# Reviewing a nanobody against the PRDM7 SET domain

A tryptophan on a short strand marked the binding site on the SET domain of the human histone-lysine N-methyltransferase PRDM7. The starting nanobody laid its CDR3 loop against this ring and formed hydrogen bonds with the target backbone beside it. Every verdict on binding here is a prediction drawn from a computed structure, with nothing measured.

Target sequence: PGLRIGPSGIPQAGLGVWNEASDLPLGLHFGPYEGRITEDEEAANSGYSWLITKGRNCYEYVDGKDKSSANWMRYVNCARDDEEQNLVAFQYHRQIFYRTCRVIRPGCELLVWSG

Starting nanobody: EVQLVESGGGLVQPGGSLRLSCAASGRRVFRIASAWYRQAPGKGRELVAGINRYGSTKYADSVKGRFTISRDNAKNTLYLQMNSLRPEDTAVYYCAAVARAAVSGVPTDPEDYAYWGQGTLVTVSS

Co-folded model of the target and the binder:
């Protein structure tokens, strides 16, 4: 719905996600990040995983390496500074979500940071 | 435009030490996963050391206890301290960083890294 997967504006980063249809308002949520849920440390070697904390040094991963279990969020690239950042990643109810931190105009690449 | 530039390579005798630096110009790129790879003649690129977004480190078995990866996010610089060098450590060393946000550890596949330096040659020889 208005988002397109295509070559990233970041050189050599491969694919990225672009907003193409209309303004995305501030505070809009996307998610959850979809993937295989696992405690297997091999998921940490994946280029498509988020760490999920369960408290008291307990962890699991949501691993979007297999496209069949993932969604478009697997393609979102990392913001390199505050000025290009337009999404914030956060954990809620043991899932990963992205929230807009500014209005995202059509033609802009989605770029996320989690702190 | 981000450019990664390695420095600190050179010729060193066995048992010696070198400290490699990788400076990134432009944007901050070492905040997620960053790594040093090496490539000896006729071989593929091999992960030497990596550091994830949380500061946890990972090393190839062949370098554990001898090499230390670190980074300084304020200076946008990645380091590799190499001690007790051996002739088999001879290689071109490359720094690398990821661009994708969903990276929790240190990816082992070189194709997961978007940013690469040009390399610095380390020769360990009598």
């Amino acid at each position: 719905p208005g988002l397109r997967i295509g070559p990233s504006g970041i050189p050599q980063a491969g694919l990225g996600v672009w907003n193409e249809a209309s303004d995305l308002p501030l505070g809009l949520h996307f998610g959850p990040y979809e993937g295989r849920i696992t405690e297997d440390e091999e998921a940490a070697n994946s280029g498509y995983s988020w760490l999920i904390t369960k408290g008291r040094n307990c962890y699991e991963y949501v691993d979007g390496k297999d496209k069949s279990s993932a969604n478009w969020m697997r393609y979102v690239n990392c913001a390199r500074d505050d000025e290009e950042q337009n999404l914030v990643a956060f954990q809620y109810h043991r899932q990963i979500f992205y929230r807009t931190c500014r209005v995202i105009r059509p033609g802009c690449e989605l770029l996320v940071w989690s702190g | 435009e981000v450019q990664l530039v390695e420095s600190g390579g050179g010729l060193v005798q066995p048992g010696g030490s070198l400290r490699l630096s990788c400076a990134a110009s432009g944007r901050r790129v070492f905040r997620i996963a960053s790594a040093w790879y090496r490539q000896a003649p006729g071989k593929g690129r091999e992960l030497v050391a990596g550091i994830n977004r949380y500061g946890s480190t990972k090393y190839a078995d062949s370098v554990k206890g001898r090499f230390t990866i670190s980074r300084d996010n304020a200076k946008n610089t990645l380091y590799l301290q190499m001690n007790s060098l051996r002739p088999e450590d001879t290689a071109v060393y490359y720094c690398a960083a990821v661009a994708r946000a969903a990276v929790s550890g240190v990816p082992t596949d070189p194709e997961d890294y978007a940013y690469w330096g040009q390399g610095t040659l380390v020769t360990v020889s009598s």

Residues are numbered sequentially along each chain, without an antibody numbering scheme, making that tryptophan Trp50. Binder residues Ala102 to Ser104 paired with the backbone of target Tyr48 and Ser49. CDR1 faced the target stretch from Cys78 to Glu84, along with Trp113, while CDR2 reached target Asn45, Leu51 and Ser114. Each variant was built on and compared with the best design so far, called the template.

## 1. V29A, I32R and R100K

Together, V29A, I32R and R100K came out ahead of the starting design in the prediction. In CDR3, Arg100 had hydrogen-bonded to target Tyr48 and the backbone of Gly47. Lys100 still rested on Tyr48, but now bonded to target Asn77 and the backbones of Ala13 and Leu15, and lay against Tyr75 and Asn77.

In CDR1, Arg32 touched target Cys78 as isoleucine had, and Ala29 gave up a faint contact with target Arg80. Binder Arg27 lost both its like-charge approach to Arg80 and its salt bridge to target Asp81, while binder Arg28 engaged target Ala79 and Arg80. This variant alone could not apportion the credit. All three substitutions entered the template.

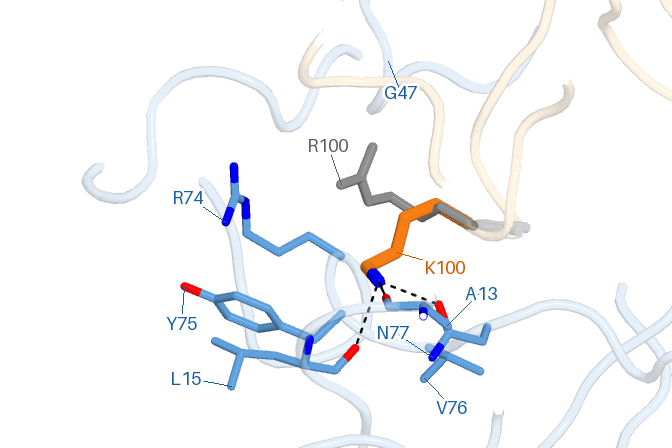
R100K is shown with the old side chain in gray, the new one in orange, and target residues including Ala13, Leu15, Gly47 and Asn77 in blue. Only one of the repeated predictions is pictured each time, with dashes for its possible hydrogen bonds; only those that persist from model to model count as bonds in the text.

## 2. R28G, R53L and A114S

The combination of R28G, R53L and A114S came out far behind in the prediction. Binder Arg28 had formed a salt bridge with target Asp82 and hydrogen bonds to Gln85 and the backbones of Ala79 and Asp81, whereas Gly28 only grazed target Arg80. In CDR2, Leu53 traded a hydrogen bond to target Ser114 for packing against Trp113. The binder's own Ser114 bonded to the backbone of target Gln12.

The nanobody also shifted on the target. Losing the arginines' polar contacts was a plausible cause, but the effects could not be separated here, and the template stayed as it was.

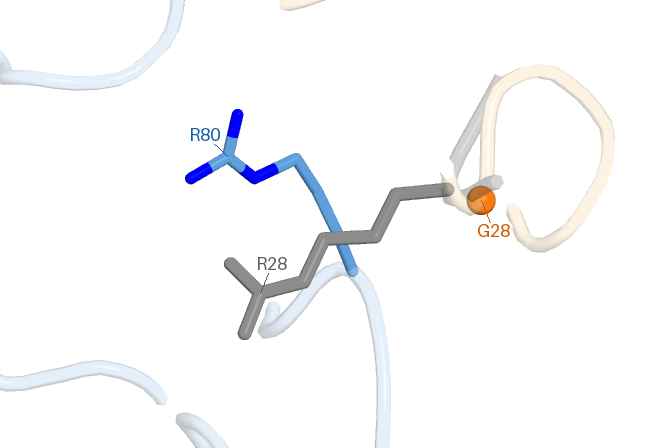
R28G appears beside target Arg80, with the old binder superimposed on the new pose.

## 3. K100Y

K100Y put the design far behind in the prediction. Binder Lys100 had reached among target Tyr48, Tyr75 and Asn77 to the backbones of Ala13 and Leu15. With tyrosine, the nanobody could not be placed reliably, so there were no new contacts to interpret. A broad, rigid ring probably fitted poorly where a slender, charged chain had passed. Lysine was retained.

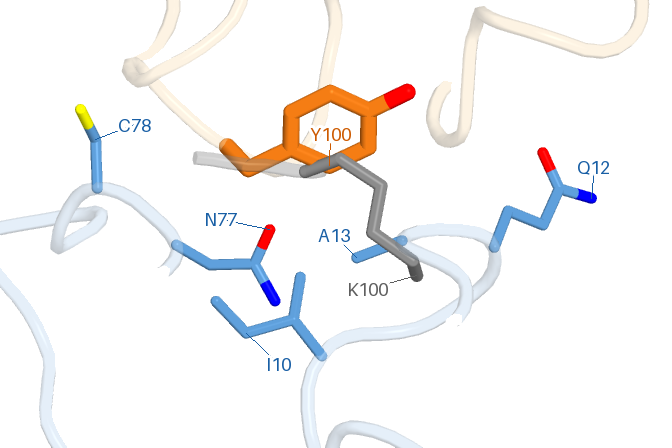
K100Y is drawn with target Ile10, Gln12, Ala13, Asn77 and Cys78, the old binder overlaid on the new pose.

## 4. R32I

Restoring the original isoleucine through R32I came out behind in the prediction. Both side chains touched target Cys78, and isoleucine added contact with Trp113. In CDR3, however, Ala101, Ser104 and Val106 lost hydrogen bonds to the backbones of target Val76, Ser49 and Ala44, respectively.

The local contacts did not explain the preference for arginine, which may have influenced how CDR3 sat. The reversal did suggest that I32R had contributed to the gain in variant 1, and Arg32 stayed.

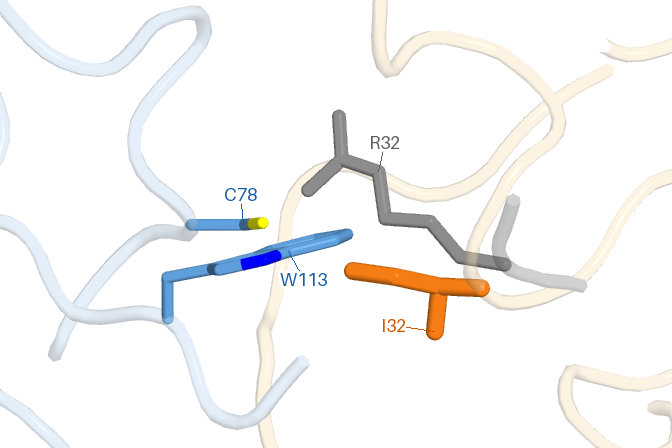
R32I is shown next to target Cys78 and Trp113.

## 5. A101I

With A101I, the prediction was about level with the template. Binder Ala101 had touched target Trp50 and made a backbone hydrogen bond with Val76. Isoleucine spread across a largely hydrophobic target patch of Trp50, Cys78, Tyr98, Val112 and Trp113, but the backbone bond disappeared, as did CDR2 contacts with target Ser114 and Leu51. There appeared to be room for a larger group, with the extra packing perhaps offset by those losses. Alanine was kept.

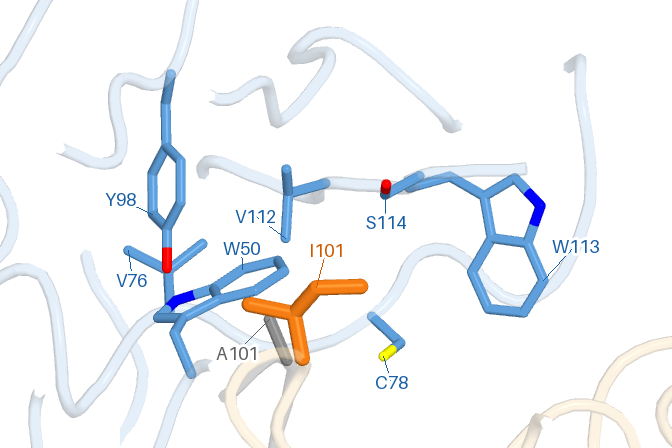
A101I is shown among target Trp50, Val76, Cys78, Tyr98, Val112 and Trp113.

## 6. K100W

The K100W variant came out far behind in the prediction and was dropped. No trustworthy arrangement of the complex emerged to compare with lysine's bonds to target Ala13, Leu15 and Asn77. Tryptophan is bulkier than tyrosine and likewise uncharged, so the result strengthened the inference that this spot disfavored large rings, needed a positive charge, or both.

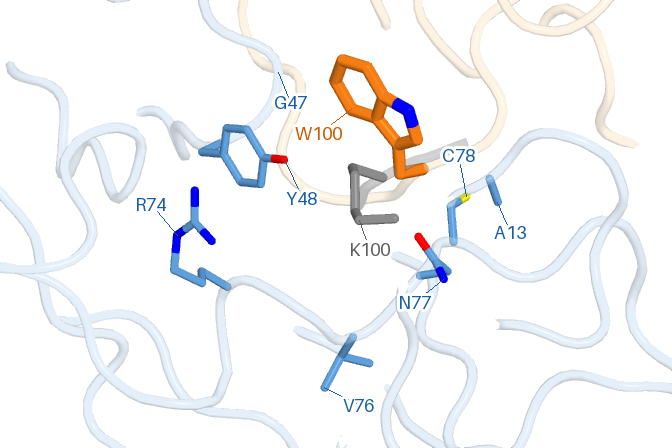
K100W is pictured with target residues including Ala13, Tyr48, Arg74 and Asn77.

## 7. R28G

On its own, R28G came out behind in the prediction. Binder Arg28 had lain along target Arg80, Asp81 and Trp113 while pairing with Asp82 and bonding to Gln85 and the loop backbone. Glycine kept only a glancing contact with Arg80. A long cation with several hydrogen-bond donors suits such an acidic stretch, which probably explained the loss.

The setback was smaller than in variant 2, suggesting that the other substitutions there had added to the damage, singly or in combination. Arg28 remained.

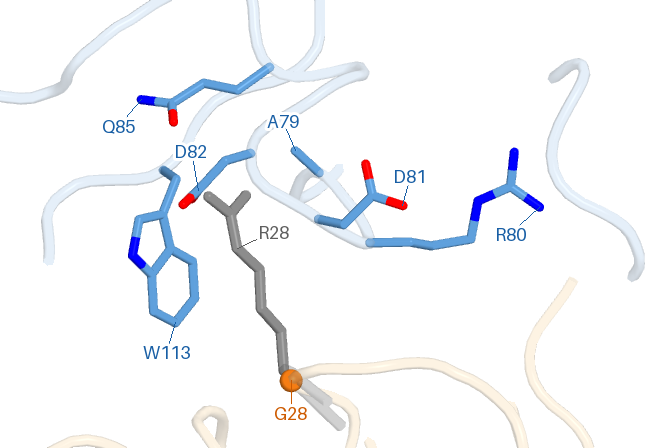
R28G is shown facing target Ala79, Arg80, Asp81, Asp82, Gln85 and Trp113.

## 8. S104L

S104L left the variant far behind in the prediction. Binder Ser104 had hydrogen-bonded to target Ser49 through both its backbone and its hydroxyl, while nestling against Trp50, Leu51 and Tyr61. Leucine touched the same residues but made none of those bonds. Hydrogen bonds from binder Lys58 to target Asn45 and from binder Val106 to target Ala44 also vanished. The larger side chain probably kept CDR3 from pairing closely with the target strand, and serine was retained.

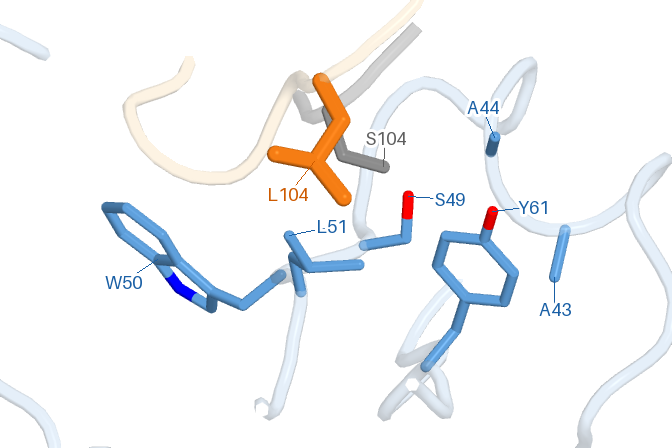
S104L is drawn with target residues including Ser49, Trp50, Leu51 and Tyr61.

## 9. R32L, K100F and G105I

A variant carrying R32L, K100F and G105I came out far behind in the prediction. In the template, Arg32 had touched target Cys78, Lys100 had bonded to target Ala13, Leu15 and Asn77, and Gly105 had shared a backbone hydrogen bond with target Ala44. The new complex was too uncertain to read. Another ring at binder position 100 fitted the earlier pattern, but either accompanying substitution could also have hurt. None was carried forward.

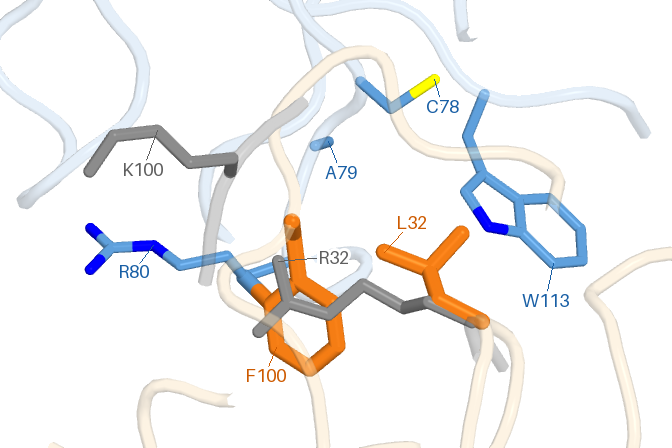
K100F and R32L appear with target Cys78, Ala79, Arg80 and Trp113, the old binder superimposed on the new pose.

## 10. T108L

T108L finished roughly even with the template in the prediction. Leucine, like threonine, leaned on target Asn45 and shared a backbone hydrogen bond with it. Because that bond needs no particular side chain, the threonine hydroxyl seemed dispensable. Binder Ser104 lost its side-chain bond to the backbone of target Ser49 at no evident cost. The template kept Thr108.

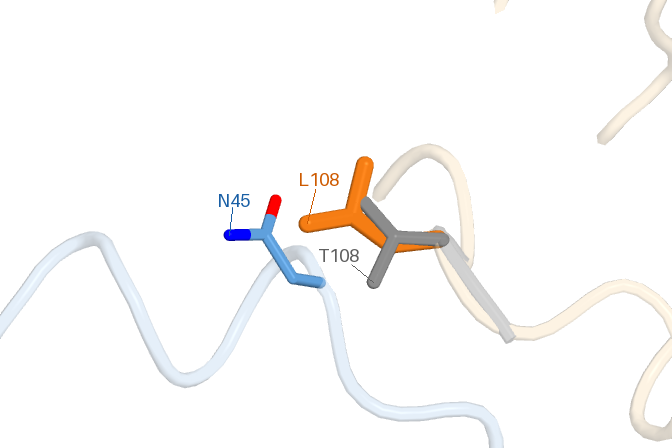
T108L is shown alongside target Asn45.

## 11. A114S

Taken alone, A114S came out slightly ahead in the prediction and joined the template. At this position late in CDR3, both alanine and serine only brushed target Gln12 and Ala13. A salt bridge appeared between binder Asp109 and target Lys65, but it had also appeared in variants 4, 5 and 8, none of which advanced. The contacts offered no firm explanation for the small gain.

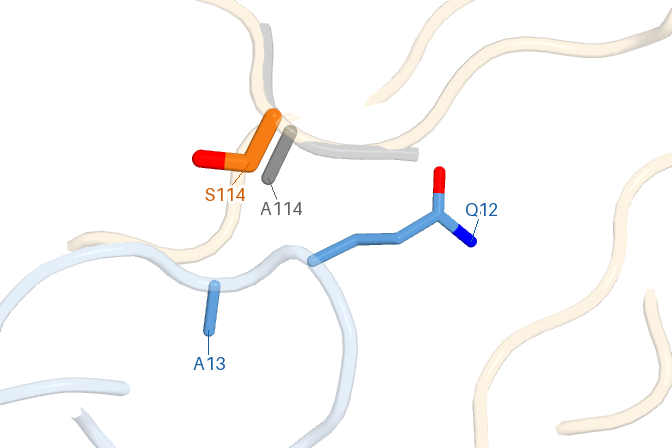
A114S is pictured near target Gln12 and Ala13.

## 12. R28Y

R28Y fell behind the updated template in the prediction. Tyrosine preserved the packing against target Arg80, Asp81 and Trp113 and bonded to the backbones of Arg80 and Asp82. It lacked arginine's salt bridge to Asp82 and hydrogen bond to Gln85. Binder Arg27 took up a salt bridge with Asp82, apparently without making up the difference. Together with the glycine result, this suggested that bulk could not replace arginine's charged tip, and Arg28 stayed.

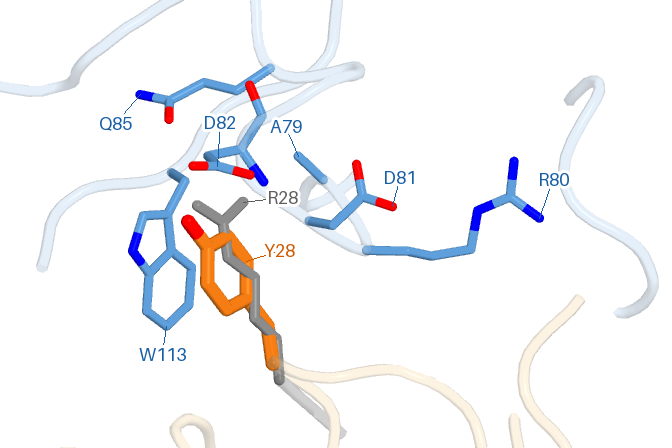
R28Y is shown with target Ala79 through Asp82, Gln85 and Trp113.

## 13. K100R

Returning to arginine with K100R came out about level in the prediction. Binder Arg100 bonded to the backbone of target Gly47 and rested on Tyr48, giving up lysine's bonds to Ala13, Leu15 and Asn77. Those particular bonds therefore seemed replaceable, and R100K looked unlikely to have driven the gain in variant 1. What the two tolerated residues shared, and the aromatic ones lacked, was a flexible chain with a positive end. Lysine remained in the template.

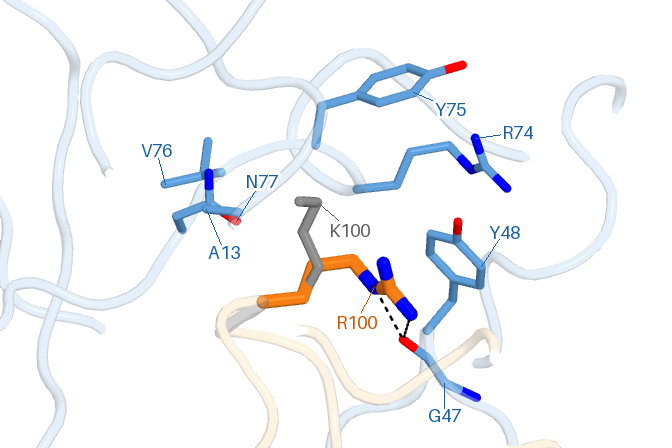
K100R is drawn among target residues including Ala13, Gly47, Tyr48, Tyr75 and Asn77.

## 14. P107S

The prediction placed P107S far behind the template. Binder Pro107 had sat against Ser46 and Gly47 in a target loop, whereas the serine variant found no dependable placement. Proline restricts the backbone as well as offering a small nonpolar face, so it may have held CDR3 in a shape suited to the site. The template kept it.

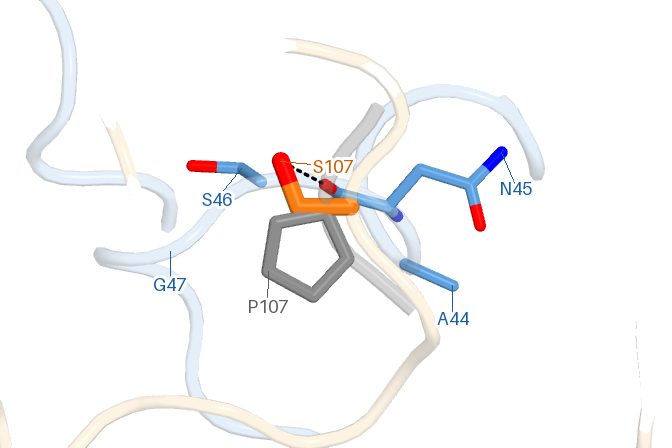
P107S is shown beside target Ala44, Asn45, Ser46 and Gly47.

## 15. V106I

V106I came out neither ahead nor behind in the prediction. Both residues contacted target Ala44 through a backbone hydrogen bond, leaving the added carbon with no obvious role. Nearby, binder Val103 and Ser104 each lost a bond to target Ser49, while Ser104 gained one to the backbone of target Leu51. Some rearrangement along this strand thus seemed tolerable. Valine was retained.

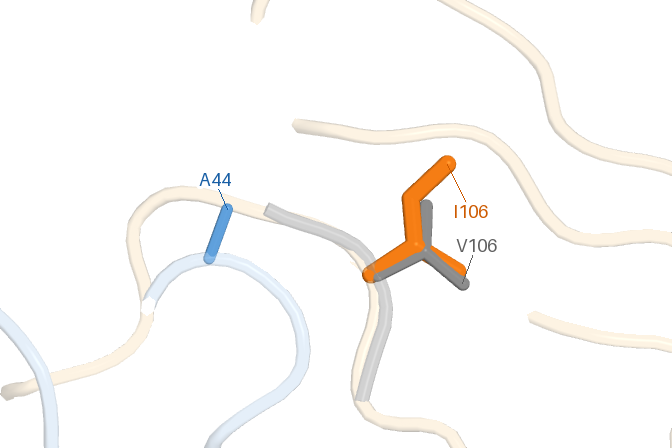
V106I is pictured next to target Ala44.

## 16. F30L

F30L edged slightly ahead in the prediction and was carried forward. Neither phenylalanine nor leucine made lasting contact with the target from this CDR1 position. Elsewhere, binder Arg28 lost its bond to the backbone of target Ala79, and binder Ser104 lost contact with target Tyr61. These changes did not explain the gain, though a subtle effect on loop shape was possible.

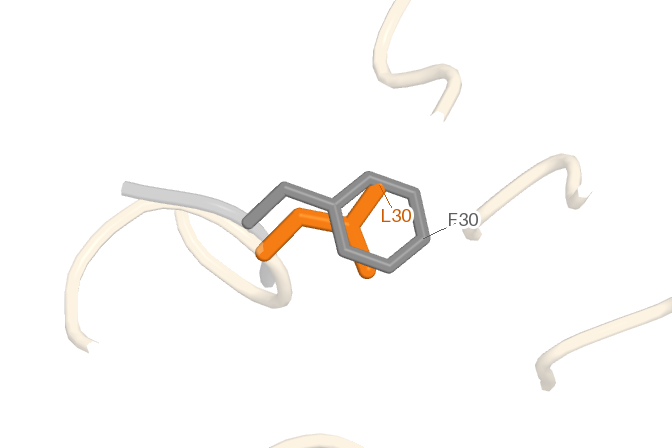
F30L is shown alone, with no target residue near enough to be drawn.

## The resulting design

Variant 16 was the best overall, carrying V29A, F30L, I32R, R100K and A114S. It came out far ahead of the starting nanobody in the prediction, and its interface was modelled with confidence.

Final nanobody: EVQLVESGGGLVQPGGSLRLSCAASGRRALRRASAWYRQAPGKGRELVAGINRYGSTKYADSVKGRFTISRDNAKNTLYLQMNSLRPEDTAVYYCAAVAKAAVSGVPTDPEDYSYWGQGTLVTVSS

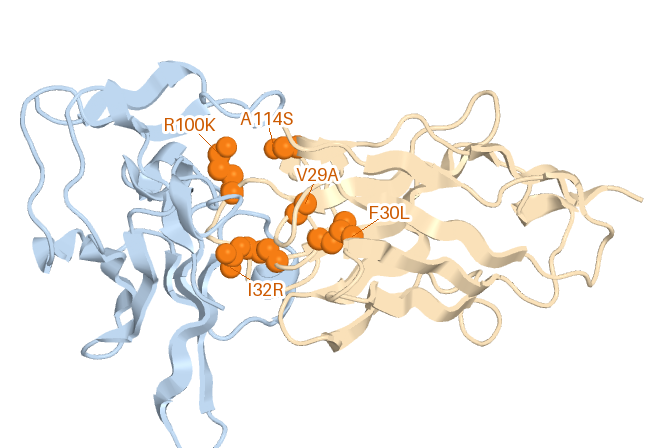
The whole final complex is shown with the target in pale blue, the binder in pale orange, and side chains that differ from the start as orange spheres.

## What the predictions favored

The modelled interface rested on CDR3, whose backbone paired with target Tyr48, Ser49, Val76 and Cys78 around Trp50. Within that loop, the predictions favored lysine or arginine at position 100, a small, hydrogen-bonding serine at 104 and proline at 107. In CDR1, they favored Arg28 facing target Asp82 and Gln85, and arginine over isoleucine at position 32. Binder Leu30 and Ser114 brought slight, unexplained gains, while larger hydrophobic residues at binder positions 101, 106 and 108 were tolerated without benefit.

The predictions argued most strongly against aromatic rings at binder position 100, leucine at 104 and serine at 107, and also against glycine or tyrosine at 28. Overall, they favored a binder that kept its CDR3 backbone close to the target strand and offered flexible, positively charged side chains to the polar sites nearby.